Substitutions in a nanobody designed against a DUF1934-containing protein

The target was a DUF1934-containing protein from Fructilactobacillus florum, with the sequence: MIEKNATIPVQVKLTTTVTQQGDTTTHHFVETGQLGQIQGTWYLRFQETTGHQTVPVSFRFDNQKQVRLLRNGENRLNFLFRDQAETENQYRTPFGLVKLQLKTQALHLDFDVEAAVGAFEVCYQLRQGGDPVGDYQIKLQFNS

The binder was a nanobody (VHH) that began as: EVQLVESGGGLVQAGGSLRLSCVASGIDVEDYILAWYRQPPGNERDWVATILDDDTNYADSVKGRFTVSRDNAKNTLYLQMNSLEPEDTATYYCWDFFFKIWGQGTLVTVSS

A model of the two together, with the target as the first chain:
């Protein structure tokens, strides 16, 4: 059976936590998104809305140990999370490209594909040129 | 309104090459999950390739012969098809994951 182009609307709850120099900030988003599979690969697409700004966000769930995040806000982030690994990632700012070292410390992914329900959690660190930038956590939940 | 318009199809001999274009409006191709599908005569649409940002995935039948790329300034997605075979004969479509929009397609015929 070929599941071509089937996507369904889901409610998305996103919590992001940033810790920099002892200061911790948490953001919460509740949005409607689209969940679907393209030839065995699961994608979740939604838009973050904050005030008058809308930011497209895409997750690609490669497997239980690897997830990609694209977020195109004021800065364009394209992060690869690979469990227990370090990846080199770039983000685009209005003032140029910045190279970041991303160390994935913990990654959990739990999909129930029949119920269209899932959870993703990642804890990671960013460094620029070897210098610490911060510690991050993403908690993502979605349901139909 | 989101629209996708394919072009570049035609008749080509086996072993030849062809580049298809998908011009988008209403979305920025760099921010969306986009795909190429193809429908051989008398058959269902089959997945060919998917692109998210710079990451591409391909069907096994086209891997090594087809390449997806984009030009953000022209808001256009490309499918470069090399080493074409008669089995590649199909109408080729681009598709958007989020809005579930199809283009109208462009016909590729590969002759022996």

The site lay mainly on the target's strands. Gly36, Ile38 and Tyr43 offered a largely nonpolar patch, while Arg45, Arg60, Arg68, Arg76 and Arg92 supplied positive charge. Both chains are numbered sequentially, without an antibody numbering scheme. All structures and outcomes were computed predictions, which real binding may not follow.

In the starting design, binder Trp95, Phe97 and Phe98 of CDR3 covered the nonpolar patch and its surroundings. Binder Glu30 and Asp31 of CDR1, and Asp53 and Asp55 of CDR2, formed salt bridges with target arginines. Each round was built on and compared with the working design, the best found up to that point.

Round 1 tested D31S/W95H, which was expected to be a much weaker binder. Binder Asp31 had formed a salt bridge with target Arg76 and a hydrogen bond with Asn72, while binder Trp95 had rested against target Asn5 and Ile38. The variant could not be placed reliably on the target. Losing the charge, the large ring or both may have been responsible.

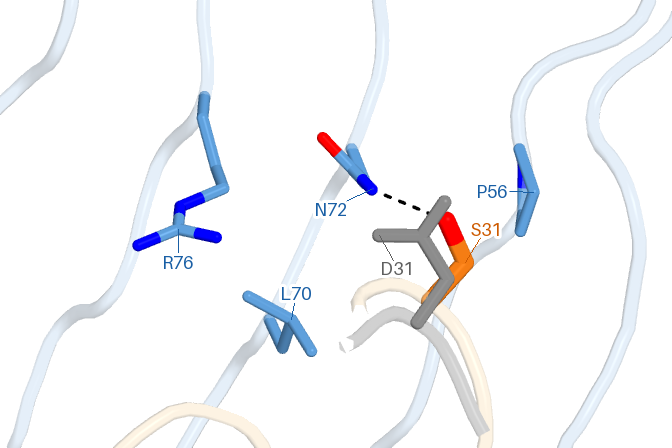
D31S is shown with the old side chain in gray, the new one in orange, and target Pro56, Leu70, Asn72 and Arg76 in blue. Each close-up shows one of several predicted models, with close polar atoms joined by dashes; the text follows the consensus of the predictions, so the two can differ.

In round 2, Y32L/D55V performed about as well in silico as the working design and was not adopted. Binder Leu32 lacked the tyrosine's hydrogen bond to target Arg45, and binder Val55 stayed against target Arg68 but gave up the salt bridges to it and Arg60. New interactions may have compensated, including a salt bridge from binder Glu30 to target Arg76 and a hydrogen bond from binder Asn57 to target Arg60.

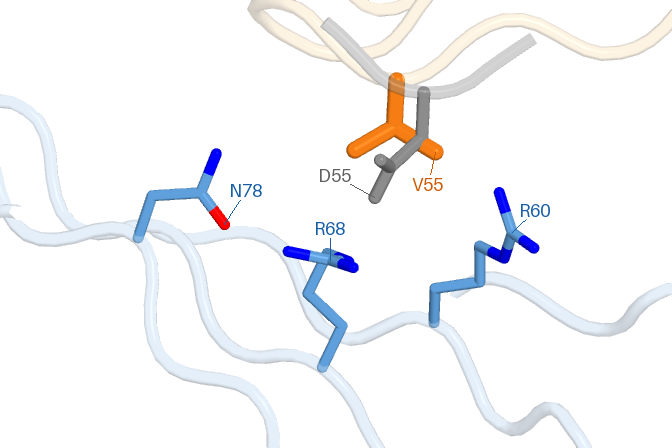
D55V is shown with target Arg60, Arg68 and Asn78.

L52I/F97V, in round 3, was far less likely to bind, by the model. Binder Leu52 had contacted target Ser58 and Leu70, and binder Phe97 had spanned a broad surface including target Gly36, Ile38 and Tyr43. No dependable complex emerged. Both new side chains branch close to the backbone and may have fitted poorly, but their effects could not be separated.

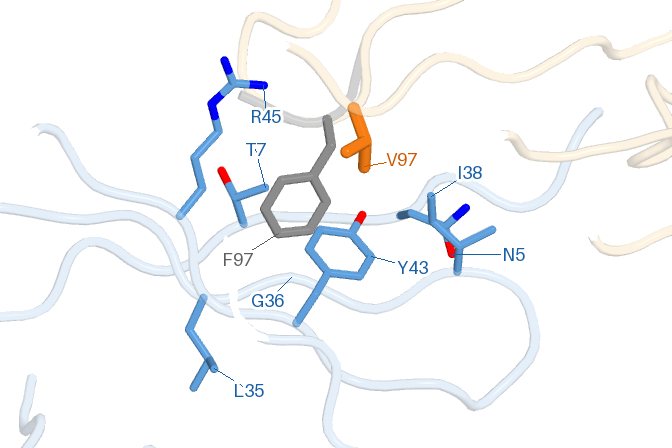
F97V is shown with target residues including Gly36, Ile38, Tyr43 and Arg45.

Round 4 introduced L52F/F97L, which outperformed the working design in silico and replaced it. Binder Phe52 kept the contacts with target Ser58 and Leu70 and extended to Tyr43, Arg60 and Arg68. Binder Leu97 covered less than the phenylalanine had, but retained target Gly36, Ile38 and Tyr43, while binder Phe98 gained target Thr7 and Tyr43. Aromatic rings pack well against tyrosine and arginine, so the wider reach of Phe52 was a plausible cause, although neither substitution was tested alone.

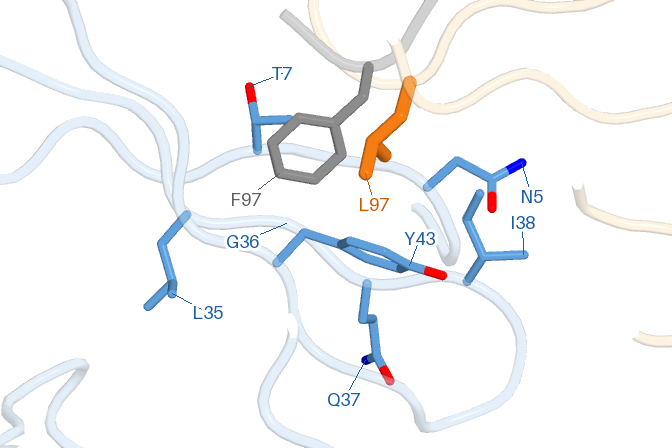
F97L is shown with target residues including Gly36, Gln37, Ile38 and Tyr43.

The round 5 pair, D55V/F98N, was expected to hurt greatly. Binder Phe98 had lain against target Thr7, Gln34, Leu35, Tyr43 and Arg45, whereas the small, polar asparagine only grazed Thr7 and Gln34. Binder Val55 again lost the salt bridges to target Arg60 and Arg68. Because D55V had been tolerated in round 2, albeit in a different background, the missing ring was the likelier cause.

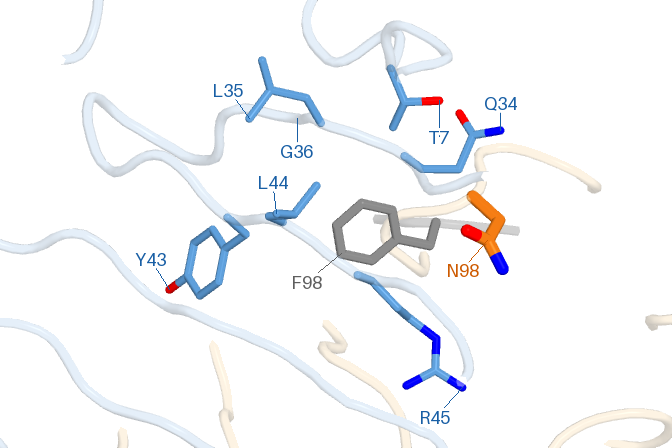
F98N is shown with target residues including Thr7, Gln34, Tyr43 and Arg45.

With T50I/K100E in round 6, the design underperformed in silico by a wide margin. Both positions had made only marginal contact. Binder Ile50, in CDR2, now met target Ile38 and Tyr43, and binder Glu100, in CDR3, hydrogen-bonded to target Thr7. Packing was lost between binder Asp55 and target Arg60, and between binder Phe98 and target Thr7, but the contacts did not readily explain so large a decline.

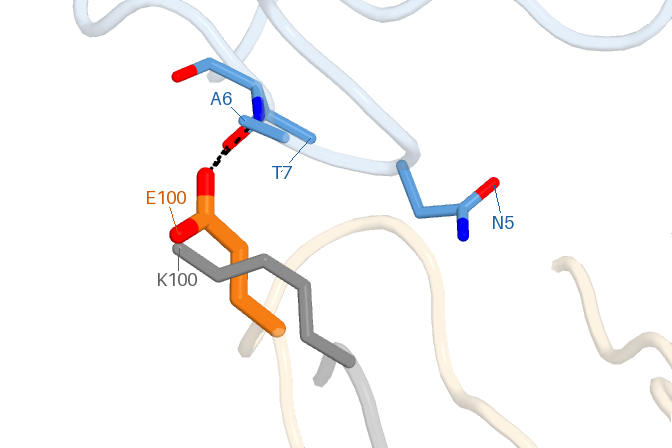
K100E is shown with target Asn5, Ala6 and Thr7.

Round 7 made L97V/K100T, giving what was expected to be a far weaker binder. Binder Val97 touched target Gly36, Gln37 and Ile38 but no longer reached Tyr43, and binder Thr100 settled against target Lys4 and Asn5. The packing lost in round 6 was lost again. Valine may have been too short, though the removal of binder Lys100, common to both rounds, could also have mattered.

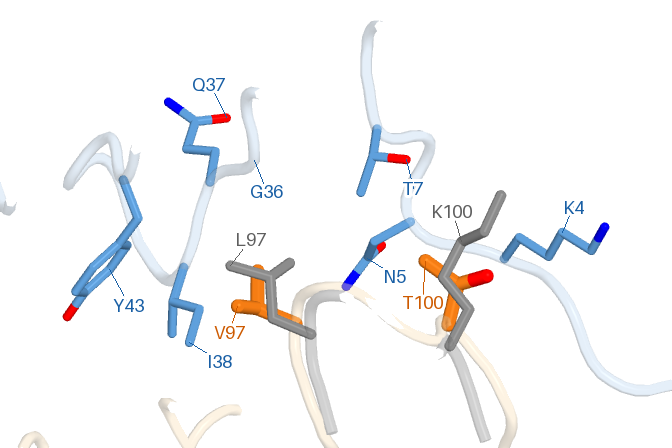
L97V/K100T is shown with target residues including Lys4, Asn5, Ile38 and Tyr43.

In round 8, D31Y/D53H left the design less likely to bind, by the model. Binder Tyr31 lay against target Leu70, Asn72 and Arg76 without the former hydrogen bond to Asn72, while binder His53 preserved a hydrogen bond to target Asn78. Both salt bridges from these positions to target Arg76 disappeared, as did its hydrogen bond to the backbone of binder Glu30. The added bulk apparently could not replace negative charge around this arginine.

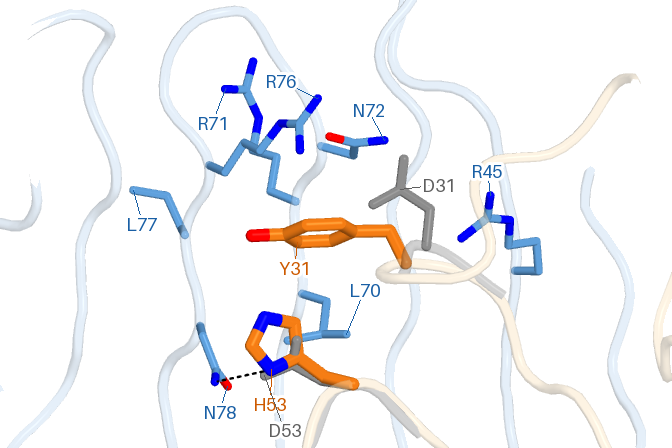
D31Y/D53H is shown with target residues including Leu70, Asn72, Arg76 and Asn78.

I33M/D55Q followed in round 9 and underperformed severely in silico. Binder Ile33, in CDR1, had leaned on target Tyr43, and binder Asp55 had paired with target Arg60 and Arg68. The variant's placement was too uncertain to assign contacts. Since round 2 had tolerated an uncharged residue 55, the longer methionine was a reasonable but unproven suspect.

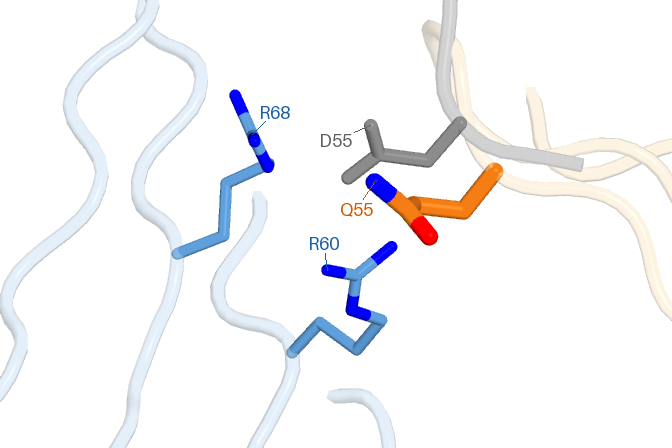
D55Q is shown with target Arg60 and Arg68.

Round 10 combined I33K/F98W, a pair expected to hurt substantially. Binder Ile33 and Phe98 had both contacted target Tyr43, and the model found no convincing arrangement for their replacements. Lysine would have brought a long, positively charged side chain to a nonpolar contact on an arginine-rich surface, although this round alone could not rule out the tryptophan.

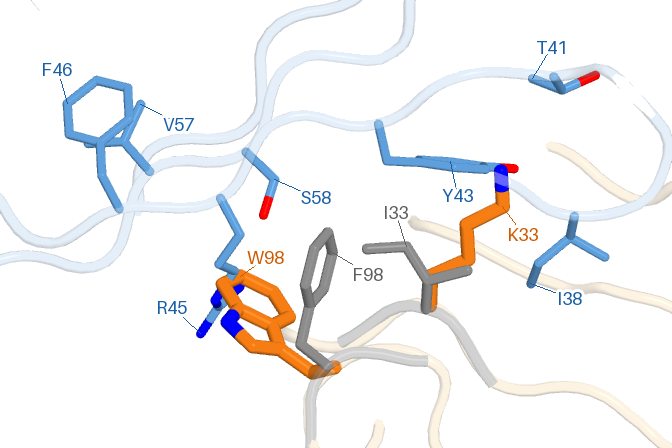
I33K/F98W is overlaid on the earlier design's pose, with target residues including Ile38, Tyr43, Arg45 and Ser58.

Y32S/I33V, in round 11, was expected to be a stronger binder and became the working design. Binder Ser32 gave up the tyrosine's packing and hydrogen bond with target Arg45 and made no persistent contact, while binder Val33 remained against target Tyr43. Binder Leu97 gained contact with target Gln37, as did binder Lys100 with target Thr7. Smaller CDR1 side chains may have let CDR3 seat more closely, but the contacts at the substituted positions did not explain the gain.

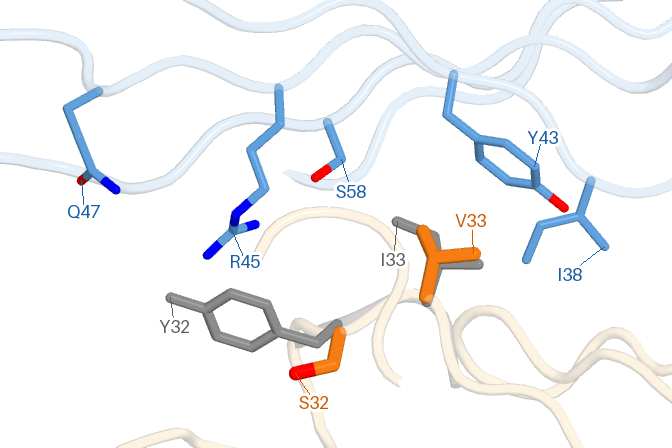
Y32S/I33V is shown with target Ile38, Tyr43, Arg45, Gln47 and Ser58.

Round 12 tested F52Y/F98W, which was about equally likely to bind, by the model, and was not carried forward. Binder Tyr52 kept the phenylalanine's contacts and added hydrogen bonding to target Ser58. Binder Trp98 added target Leu35 and a backbone hydrogen bond to Gln34, while binder Asp31 lost its backbone hydrogen bond to target Arg45. Both positions seemed to accept a larger aromatic residue, which pointed to Lys33 as the main problem in round 10.

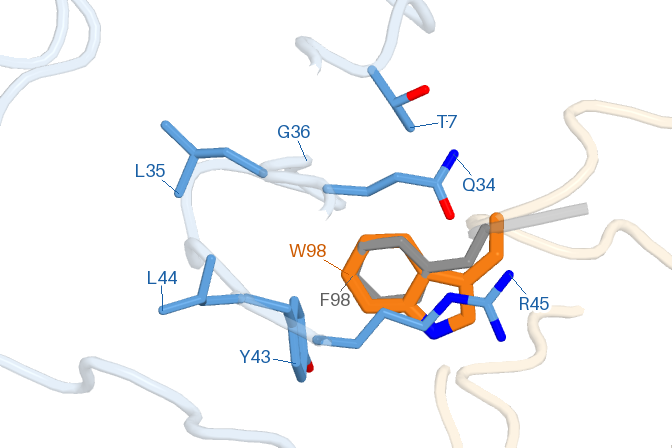
F98W is shown with target residues including Gln34, Leu35, Tyr43 and Arg45.

In round 13, D53Y/L97I greatly underperformed in silico. Binder Tyr53 touched target Asn78 but lost the hydrogen bond to it and the salt bridge to Arg76. Binder Ile97, like valine before it, kept target Gly36, Gln37 and Ile38 but missed Tyr43. This suggested that branching near the backbone suited position 97 poorly, although the lost charge could also have accounted for the result.

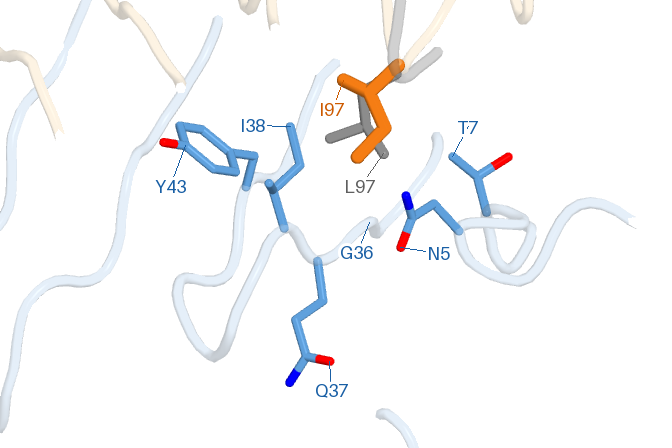
L97I is shown with target residues including Gly36, Gln37, Ile38 and Tyr43.

W95G/F98M made the round 14 design much less likely to bind, by the model. Binder Gly95 had no side chain to cover target Asn5 and Ile38. Binder Met98 retained only target Gln34, leaving Thr7, Tyr43, Leu44 and Arg45. Scattered new contacts, such as binder Thr50 with target Ile38, apparently did not make up for removing both rings from CDR3.

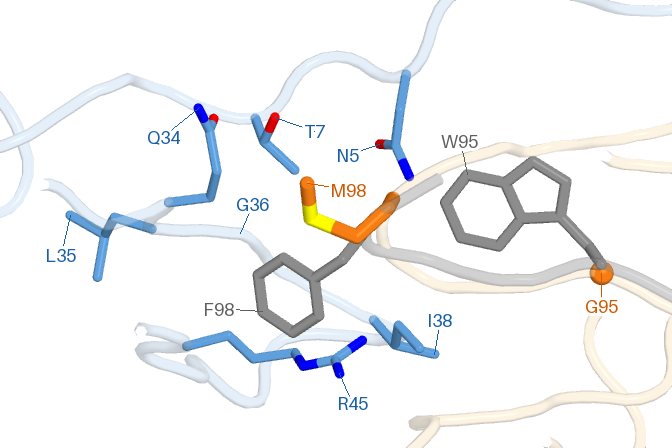
W95G/F98M is shown with target residues including Asn5, Thr7, Gln34, Ile38 and Arg45.

Round 15 introduced V33I/F52I, which was expected to be a weaker binder. Binder Ile33 contacted target Tyr43 as valine had. Binder Ile52 also kept Tyr43 but lost target Ser58, Arg60, Arg68 and Leu70. That shrunken footprint was the more visible explanation, though partly reversing round 11 may have contributed.

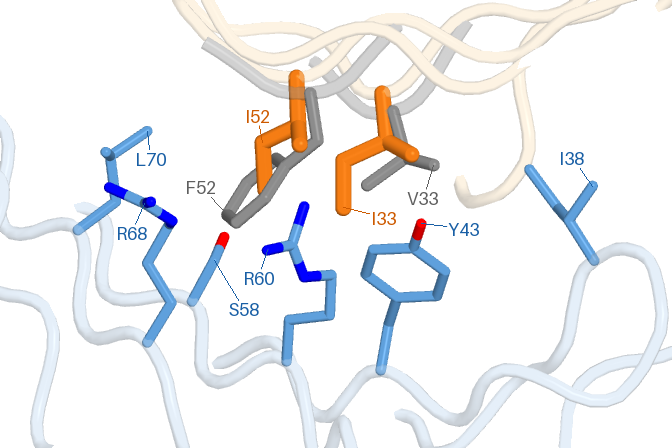
V33I/F52I is shown with target residues including Tyr43, Ser58, Arg60, Arg68 and Leu70.

The best design overall came from round 11 and carried Y32S/I33V/L52F/F97L. It far outperformed the starting nanobody in silico, and its interface was predicted with confidence. Its sequence was: EVQLVESGGGLVQAGGSLRLSCVASGIDVEDSVLAWYRQPPGNERDWVATIFDDDTNYADSVKGRFTVSRDNAKNTLYLQMNSLEPEDTATYYCWDLFFKIWGQGTLVTVSS

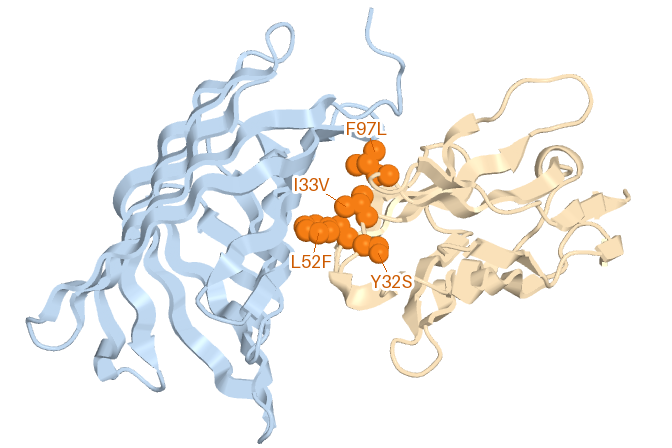
The final complex is shown with the target in pale blue, the binder in pale orange, and the side chains that differ from the start as orange spheres.

Taken together, the predictions favored a binder that surrounded target Ile38 and Tyr43 with well-fitted hydrophobic side chains. On the binder, this meant tryptophan at 95, phenylalanine or tryptophan at 98, leucine at 97, and phenylalanine or tyrosine at 52, where a ring reached from target Tyr43 to Arg60 and Arg68. Small residues at binder positions 32 and 33, serine and valine, were favored together. Acidic binder residues at 30, 31, 53 and 55 complemented the target arginines, and the charges facing Arg76 appeared harder to replace than that at 55.

The predictions disfavored designs with valine or isoleucine at 97, isoleucine at 52, long side chains at 33, smaller replacements for the rings at 95 and 98, or substitutions of binder Lys100. Because substitutions always came in pairs, these preferences remained inferences. Extra contacts alone did not ensure a better result, and the favored designs kept both the aromatic packing and the charge pairing at target Arg76.